# Mutations in a nanobody against the Arabidopsis BARD1 BRCT domain

A tryptophan projecting from a helix marked the binding site on the target, the BRCT domain of BRCA1-associated RING domain protein 1 (BARD1) from Arabidopsis thaliana. The binder was a 125-residue nanobody. All structures and binding effects were computed rather than measured, and may be mistaken.

Target sequence: NKPKLFEGLKFYFFGDFYKGYKEDLQNLVKVAGGTILNTEDELGAESSNNVNDQRSSSIVVYNIDPPHGCALGEEVTIIWQRANDAEALASQTGSRLVGHTWVLESIAGYKLHPVI

Starting nanobody: EVQLVESGGGLVQPGGSLTLSCAASGFSFSILLGAWYRQAPGKKRELVAGILPDGRTGYMDSVKGRFTISRDNAKNSVYLQMNSLRAEDTAVYYCATLVRILADNLLLDHDKILWGQGTLVTVSS

Predicted starting complex, target first:
Amino acid sequence: NKPKLFEGLKFYFFGDFYKGYKEDLQNLVKVAGGTILNTEDELGAESSNNVNDQRSSSIVVYNIDPPHGCALGEEVTIIWQRANDAEALASQTGSRLVGHTWVLESIAGYKLHPVI
Amino acid sequence: EVQLVESGGGLVQPGGSLTLSCAASGFSFSILLGAWYRQAPGKKRELVAGILPDGRTGYMDSVKGRFTISRDNAKNSVYLQMNSLRAEDTAVYYCATLVRILADNLLLDHDKILWGQGTLVTVSS
């Protein structure tokens, strides 16, 4: 059998997502062969496996969608603050960082998509 | 080389104005988020303003009405117009974007905030 798209990858969904949407995304990750991490400690524990600057199999996923019900302009600042917080977590744990749309685009194309 | 280069910083009196520029090279800024951050001495780097690919903008309360973020996709640049400057605006200003790079073989380059080197703005008499 062929390896699944996300086989060997571990995903931690960080920050706020619309109710039910996080769970839907996590289910898609599982179907694609990925493992869901439920706590930040699982990121930290994984990062302690390496004594060198080696890439981790763990991925921090954050929400890039504008939040609902915000005053004009707040959606932009919230998006940037989410990205900054997610990057801090990824850096602290040696994890990779993606926006949630990376998950959707990768599954839709059955490949890890490049930046264009 | 993929980089952001800020310019336009300098010394200005309170009440004055400056325009900061951020030019991207090695990638297209037009499809990416843009932001300006600043870091005052002894403080954490903080968001100032952000801009989305569709042109929507947002500002932190401390700069609303005084600062304007904009983009010029033909010049592959993002700008920060700073008016009515105050001493508390003194900081190193950093341009930022989110860059996503994917590897074909599951060796993912991180989607990270790409930071410029910074440009110093000093507001003093």
């Amino acid at each position: 059998n062929k390896p699944k798209l996300f086989e060997g990858l571990k995903f931690y969904f960080f920050g706020d997502f619309y109710k039910g949407y996080k769970e839907d995304l996590q289910n898609l990750v599982k179907v694609a062969g990925g493992t869901i991490l439920n706590t930040e400690d699982e990121l930290g524990a994984e990062s302690s496996n390496n004594v060198n600057d080696q890439r981790s199999s763990s991925i921090v996923v954050y929400n890039i969608d504008p939040p609902h019900g915000c005053a004009l302009g707040e959606e932009v600042t919230i998006i940037w603050q989410r990205a900054n917080d997610a990057e801090a977590l990824a850096s602290q744990t040696g994890s990779r960082l993606v926006g949630h749309t990376w998950v959707l685009e990768s599954i839709a194309g059955y490949k890890l998509h490049p930046v264009i | 080389e993929v980089q952001l280069v800020e310019s336009g910083g300098g010394l200005v009196q309170p009440g004055g104005s400056l325009t900061l520029s951020c030019a991207a090279s090695g990638f297209s800024f037009s499809i990416l988020l843009g932001a300006w951050y600043r870091q005052a001495p002894g403080k954490k780097r903080e968001l100032v303003a952000g801009i989305l690919p569709d042109g929507r903008t947002g500002y932190m309360d401390s700069v609303k009405g005084r600062f304007t973020i904009s983009r010029d996709n033909a010049k592959n640049s993002v700008y920060l117009q700073m008016n009515s400057l105050r001493a508390e605006d003194t900081a190193v200003y950093y341009c930022a974007t989110l860059v996503r790079i994917l590897a074909d073989n599951l060796l993912l380059d991180h989607d990270k905030i790409l930071w410029g080197q910074g440009t110093l703005v000093t507001v003093s008499s």

Numbering ran sequentially along each chain. Initially, target Trp80 was surrounded by binder Leu33, Gly34 and Ala35 of CDR1, Tyr37 and Leu47 of the framework, and Ala96, Leu98 and Ile113 of CDR3. CDR2 met target Glu75, Val76 and Ile79, while CDR3 also reached target Arg96, Trp102 and Glu105. Each candidate was made from, and compared with, the best nanobody so far, termed the reference.

## Arginine 100 to glutamate, histidine 110 to tyrosine

In CDR3, Arg100 formed a salt bridge with target Glu105, and His110 grazed target Leu97. Both were mutated, and what followed was a large predicted impairment. The nanobody could not be placed reliably. Repulsion between glutamates was a possible cause, although the mutations were not separated.

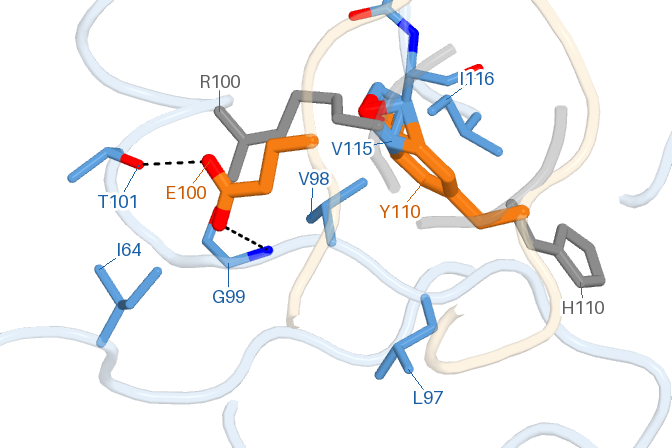
Histidine 110 to tyrosine and arginine 100 to glutamate near target Leu97, Val98 and Gly99, with old side chains gray, new ones orange and target residues blue. Only one of the repeated predictions is pictured each time, with dashes for its possible hydrogen bonds; only those that persist from model to model count as bonds in the text.

## Glycine 50 to glutamate

Gly50 in CDR2 lightly touched target Val76 and Trp80. The predicted effect of glutamate was strongly detrimental. No dependable complex emerged, perhaps because a charged side chain was forced into a tight, nonpolar space.

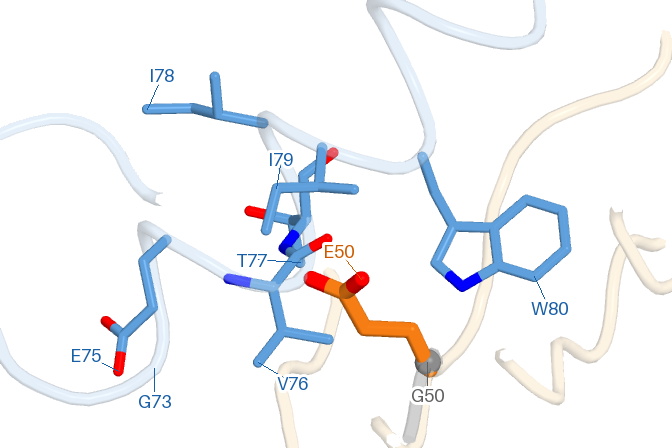
Glycine 50 to glutamate, overlaid on the reference pose, near target Val76, Thr77 and Trp80.

## Arginine 100 to asparagine, leucine 108 to phenylalanine

Binder Arg100 paired with target Glu105, while Leu108, also in CDR3, rested against target Arg96 and Trp102. With both mutations introduced, the computed verdict was severe impairment. The binding geometry was unresolved. Both candidates lacking Arg100 had fared badly, suggesting that it mattered, but each carried another mutation.

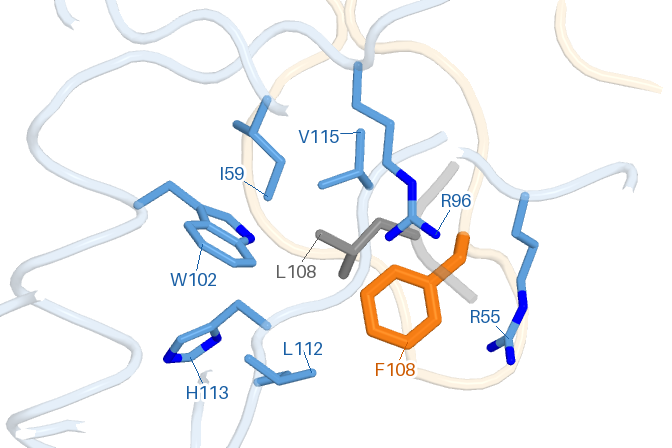
Leucine 108 to phenylalanine near target Arg96 and Trp102.

## Histidine 110 to tyrosine

Binder His110, in marginal contact with target Leu97, was next mutated alone. Modelling indicated a stronger interface, and this candidate became the reference. Tyr110 lay against target Arg96, and binder Asp111 gained a hydrogen bond to target Tyr62. The larger aromatic ring plausibly suited arginine's long, cationic side chain. The result also implicated binder Glu100 in the first candidate's decline.

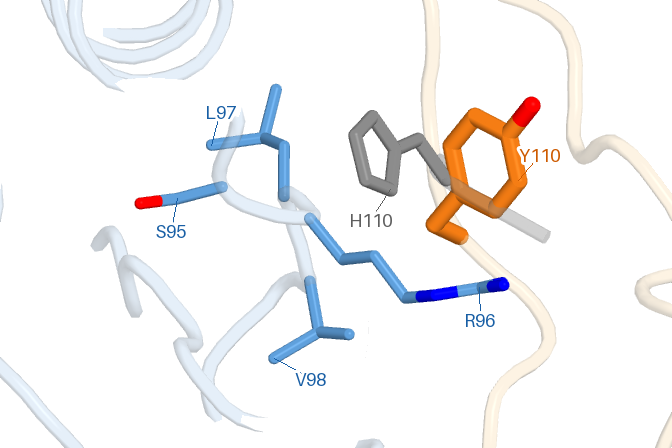
Histidine 110 to tyrosine near target Arg96 and Leu97.

## Tyrosine 110 to lysine

Lysine replaced the binder ring lying against target Arg96. This candidate was expected to bind far less tightly than the reference. Lys110 found no lasting partner, possibly repelled by the arginine. Binder Leu108 lost its contacts with target Leu9 and the backbone hydrogen bond with target Arg96, and binder Asp111 lost its bond to target Tyr62.

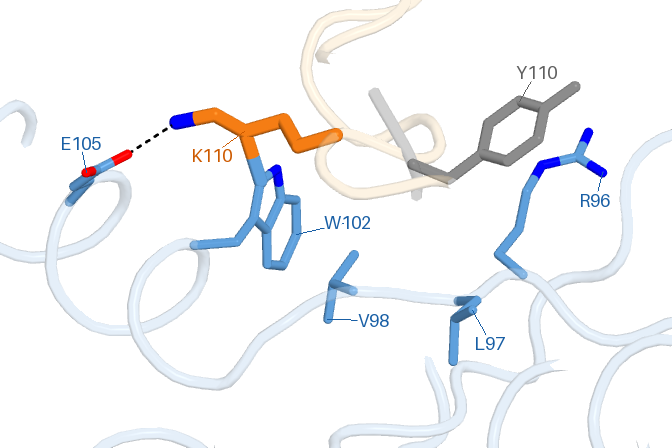
Tyrosine 110 to lysine near target Arg96, Leu97 and Val98.

## Leucine 33 to phenylalanine, tyrosine 59 to tryptophan

Binder Leu33 contacted target Trp80, and Tyr59 in CDR2 brushed target Thr77. Enlarging both brought a large predicted loss. Phe33 additionally reached target Ile79, but binder Met60 and Ala96 parted from target Thr77 and Trp80, respectively. The added bulk may have displaced its neighbours.

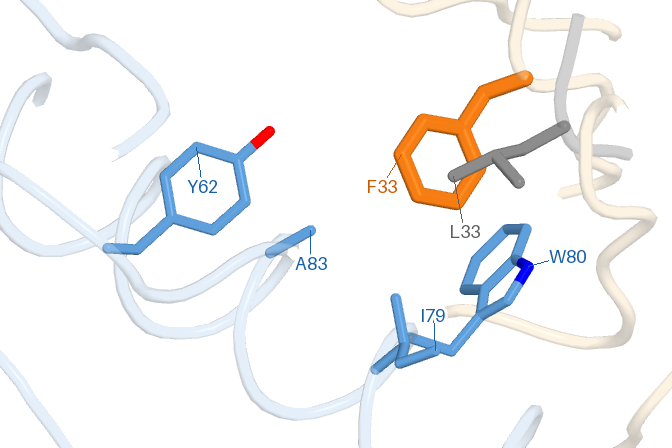
Leucine 33 to phenylalanine near target Ile79 and Trp80.

## Leucine 106 to proline, aspartate 109 to asparagine

In CDR3, Leu106 had no consistent partner, and Asp109 skimmed target Val98 and Trp102. The computed effect of the pair was favorable, and both were carried forward. Binder Asn109 and Leu107 made backbone hydrogen bonds with target Arg96, while Leu108 lost its own. Leu107 also settled against target Phe6 and Trp102. Proline's rigidity, the removal of a charge, or both may have reshaped the loop.

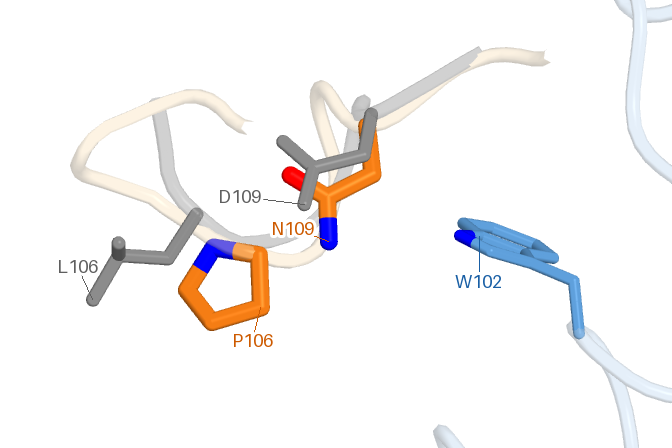
Aspartate 109 to asparagine and leucine 106 to proline near target Trp102.

## Leucine 33 to valine, arginine 56 to serine

Binder Leu33 adjoined target Trp80, and Arg56 in CDR2 formed a salt bridge with target Glu75. With both shortened, the predicted verdict was impairment. Val33 still met the tryptophan, but Ser56 could not preserve the bridge, and binder Met60 left target Thr77. The lost charge pair was a likely, though unisolated, cause.

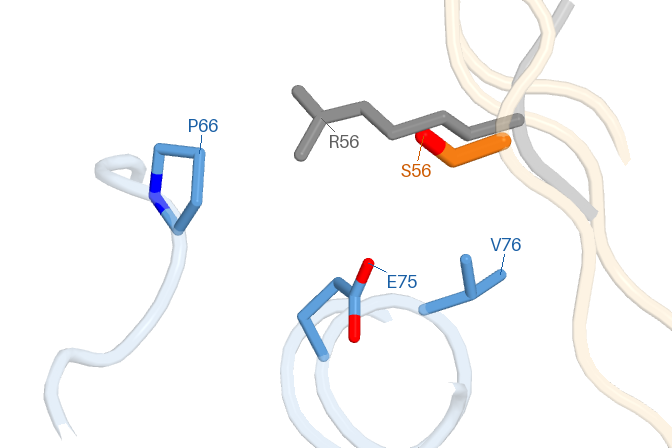
Arginine 56 to serine near target Pro66, Glu75 and Val76.

## Isoleucine 51 to tyrosine, leucine 52 to tyrosine

In CDR2, Ile51 scarcely reached target Val76 and Trp80, whereas Leu52 sat against target Val76 and Ile79. Modelling left the interface about as strong as before, and the reference was retained. Tyr52 added contact with target Pro66 and hydrogen bonds to the backbone of target Glu75 and Val76. However, binder Gly34 lost its hydrogen bond to target Trp80, and Tyr37 its packing there, so gains and losses apparently cancelled.

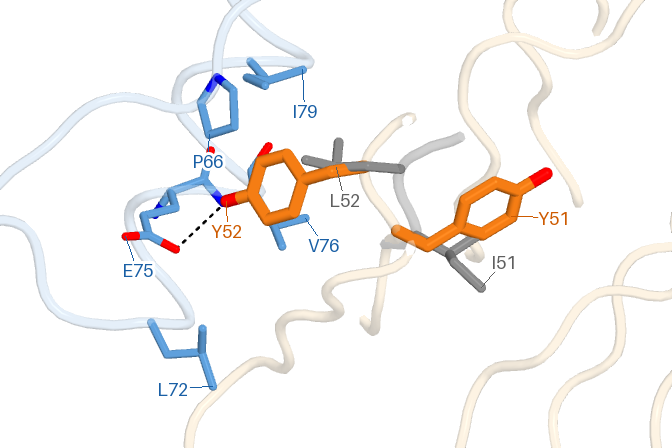
Leucine 52 to tyrosine and isoleucine 51 to tyrosine near target Pro66, Glu75 and Val76, with the reference overlaid on the new pose.

## Leucine 98 to tryptophan, asparagine 109 to valine

Binder Leu98 now lay against target Tyr62, and Asn109 shared a backbone hydrogen bond with target Arg96. The double mutant was expected to bind much more weakly. It had no reliable placement, possibly because tryptophan overfilled the site or valine distorted the loop.

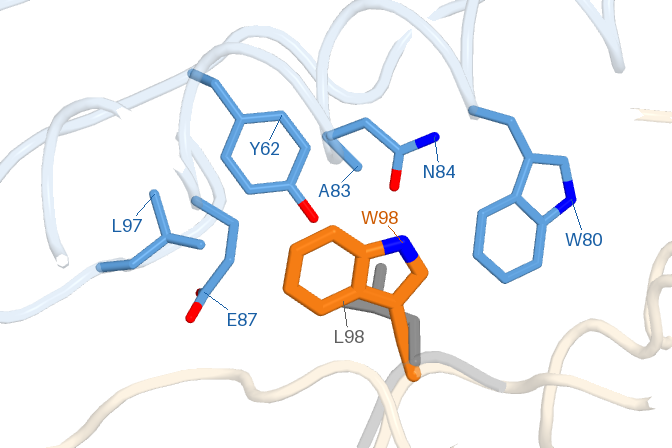
Leucine 98 to tryptophan near target Tyr62, Trp80 and Ala83.

## Leucine 108 to methionine, aspartate 111 to leucine

Binder Leu108 only grazed target Arg96. Asp111 contacted target Tyr62, Leu97 and Val98, hydrogen bonding to that tyrosine and to the backbone of target Leu97 and Gly99. Mutating both produced a predicted enhancement, giving a new reference.

Met108 reached target Ser56 and Arg96, while Leu111 kept the backbone pairing with target Leu97 and the packing against Leu97 and Val98. Flexible methionine and nonpolar leucine may have fitted this strand better. The gain came despite the loss of aspartate's side-chain hydrogen bonding and of the salt bridge from binder Arg100 to target Glu105, so that bridge alone seemed insufficient to explain the earlier losses.

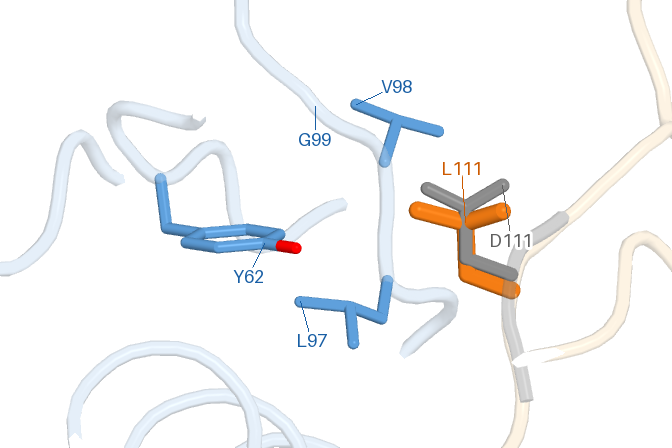
Aspartate 111 to leucine near target Tyr62, Leu97 and Val98.

## Leucine 52 to isoleucine, isoleucine 113 to histidine

Binder Leu52 covered target Val76 and Ile79, and Ile113 met target Trp80, Asn84 and Glu87. The modelled effect of these mutations was highly detrimental. No trustworthy pose remained. Altered branching or a polar ring could each have disturbed packing along the helix.

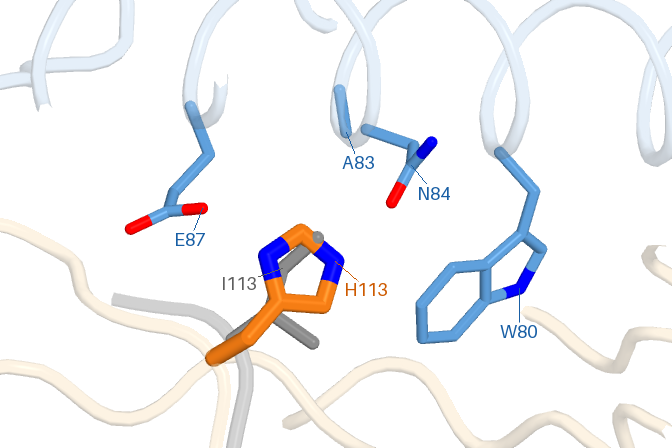
Isoleucine 113 to histidine near target Trp80, Asn84 and Glu87.

## Alanine 35 to isoleucine, leucine 111 to valine

Binder Ala35 abutted target Trp80, and Leu111 lay along target Leu97 and Val98. With both mutated, the computed verdict was a large impairment. The complex was poorly defined, leaving crowding at the tryptophan and poorer strand packing as possibilities.

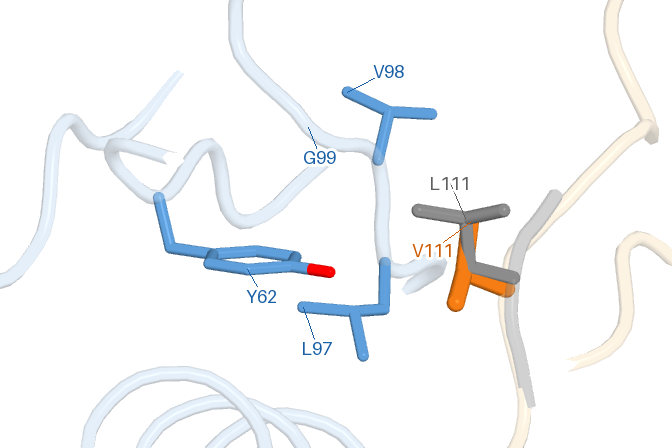
Leucine 111 to valine near target Leu97 and Val98.

## Methionine 108 to tyrosine, leucine 111 to isoleucine

Binder Met108 contacted target Ser56 and Arg96, and Leu111 paired with target Leu97. Modelling indicated that these mutations greatly weakened the interface. Tyr108 lost target Ser56 and binder Tyr37 lost target Asn84, but Ile111 kept leucine's contacts. These modest changes did not explain so large a decline.

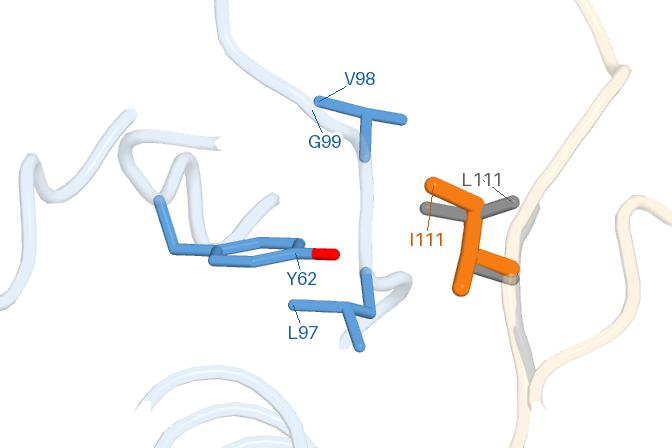
Leucine 111 to isoleucine near target Tyr62, Leu97 and Val98.

## Alanine 35 to isoleucine, leucine 98 to tyrosine

Binder Ala35 faced target Trp80, while Leu98 now only skirted target Tyr62, Trp80 and Ala83. This candidate was expected to bind far less tightly than the reference. Its orientation was uncertain, but both mutations added volume beside the tryptophan, where room was probably scarce.

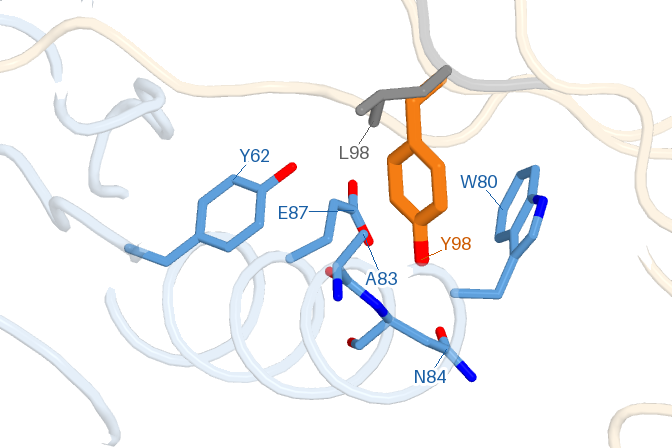
Leucine 98 to tyrosine, overlaid on the reference pose, near target Tyr62 and Trp80.

## Alanine 35 to threonine

Binder Ala35, against target Trp80, was mutated alone. A large predicted impairment followed, with no settled binding mode. Threonine, like isoleucine, branches close to the backbone, suggesting that the space accommodated little beyond a methyl group.

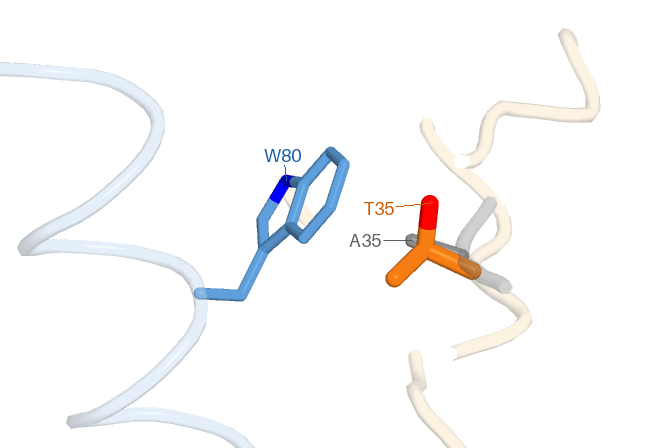
Alanine 35 to threonine beside target Trp80.

## Glycine 58 to isoleucine, leucine 107 to valine

Gly58 in CDR2 brushed target Gly73, Val76 and Thr77, while binder Leu107 nestled among target Leu5, Phe6 and Trp102. The predicted effect of the pair was strongly detrimental. Without a reliable structure, crowding by isoleucine could not be distinguished from valine's shorter reach into the hydrophobic patch.

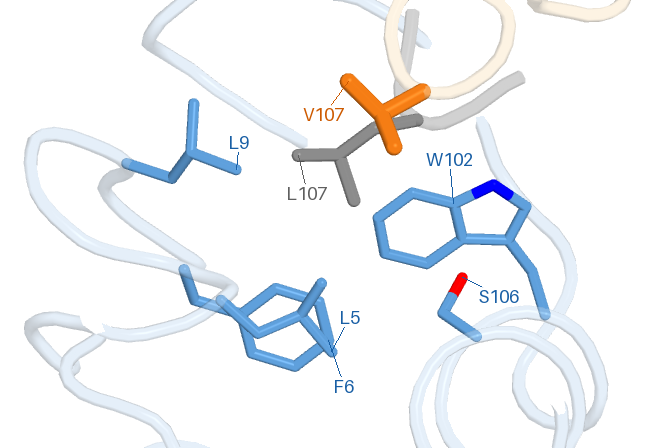
Leucine 107 to valine, overlaid on the reference pose, near target Leu5, Phe6 and Trp102.

## Glycine 50 to leucine

Binder Gly50 still lay just within reach of target Val76 and Trp80. With leucine introduced, the computed verdict was severe impairment, and no convincing complex formed. Since glutamate had behaved similarly, size seemed a better explanation than charge.

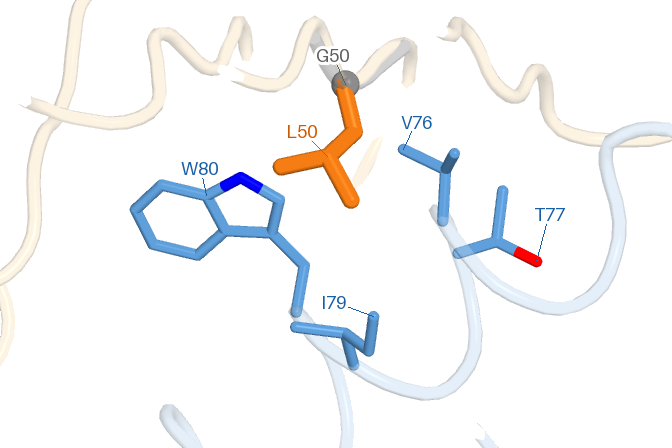
Glycine 50 to leucine, overlaid on the reference pose, near target Val76 and Trp80.

## The resulting design and the target's preferences

The best design, predicted to bind far better than the start, combined leucine 106 to proline, leucine 108 to methionine, aspartate 109 to asparagine, histidine 110 to tyrosine and aspartate 111 to leucine, all in CDR3.

Final nanobody: EVQLVESGGGLVQPGGSLTLSCAASGFSFSILLGAWYRQAPGKKRELVAGILPDGRTGYMDSVKGRFTISRDNAKNSVYLQMNSLRAEDTAVYYCATLVRILADNPLMNYLKILWGQGTLVTVSS

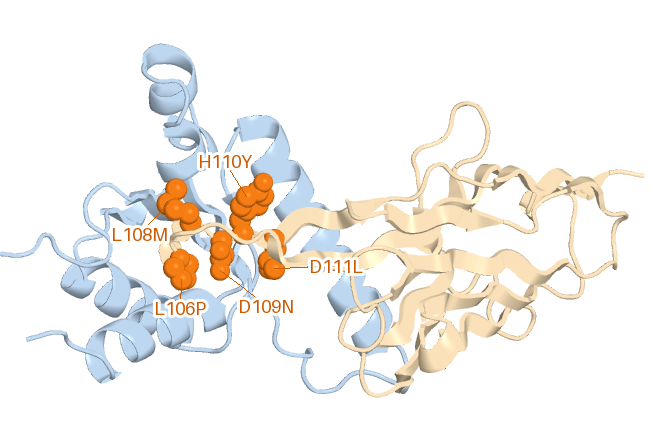
The final complex, with the target pale blue, the binder pale orange and side chains differing from the start as orange spheres.

The predictions favored a snug enclosure for target Trp80, built from binder Leu33, Ala35, Tyr37, Leu47, Ala96 and Ile113, with a backbone hydrogen bond from Gly34. Nearby, they favored a hydrophobic residue at binder position 52 against target Val76 and Ile79, and arginine at 56 opposite target Glu75.

Along the target strand, they favored backbone hydrogen bonds from binder positions 107, 109 and 111, supported by uncharged side chains: leucine at 107 against target Leu5, Phe6 and Trp102, methionine at 108 and tyrosine at 110 against target Arg96, and leucine at 111 over target Leu97 and Val98. Only the tyrosine's benefit was isolated.

The clearest changes to avoid were enlarging binder Gly50 or Ala35 and placing lysine at 110. Paired mutations argued more tentatively against replacing binder Arg100 or Ile113, against aromatic residues at 33, 98 or 108, and against branching near the backbone at 107 or 111.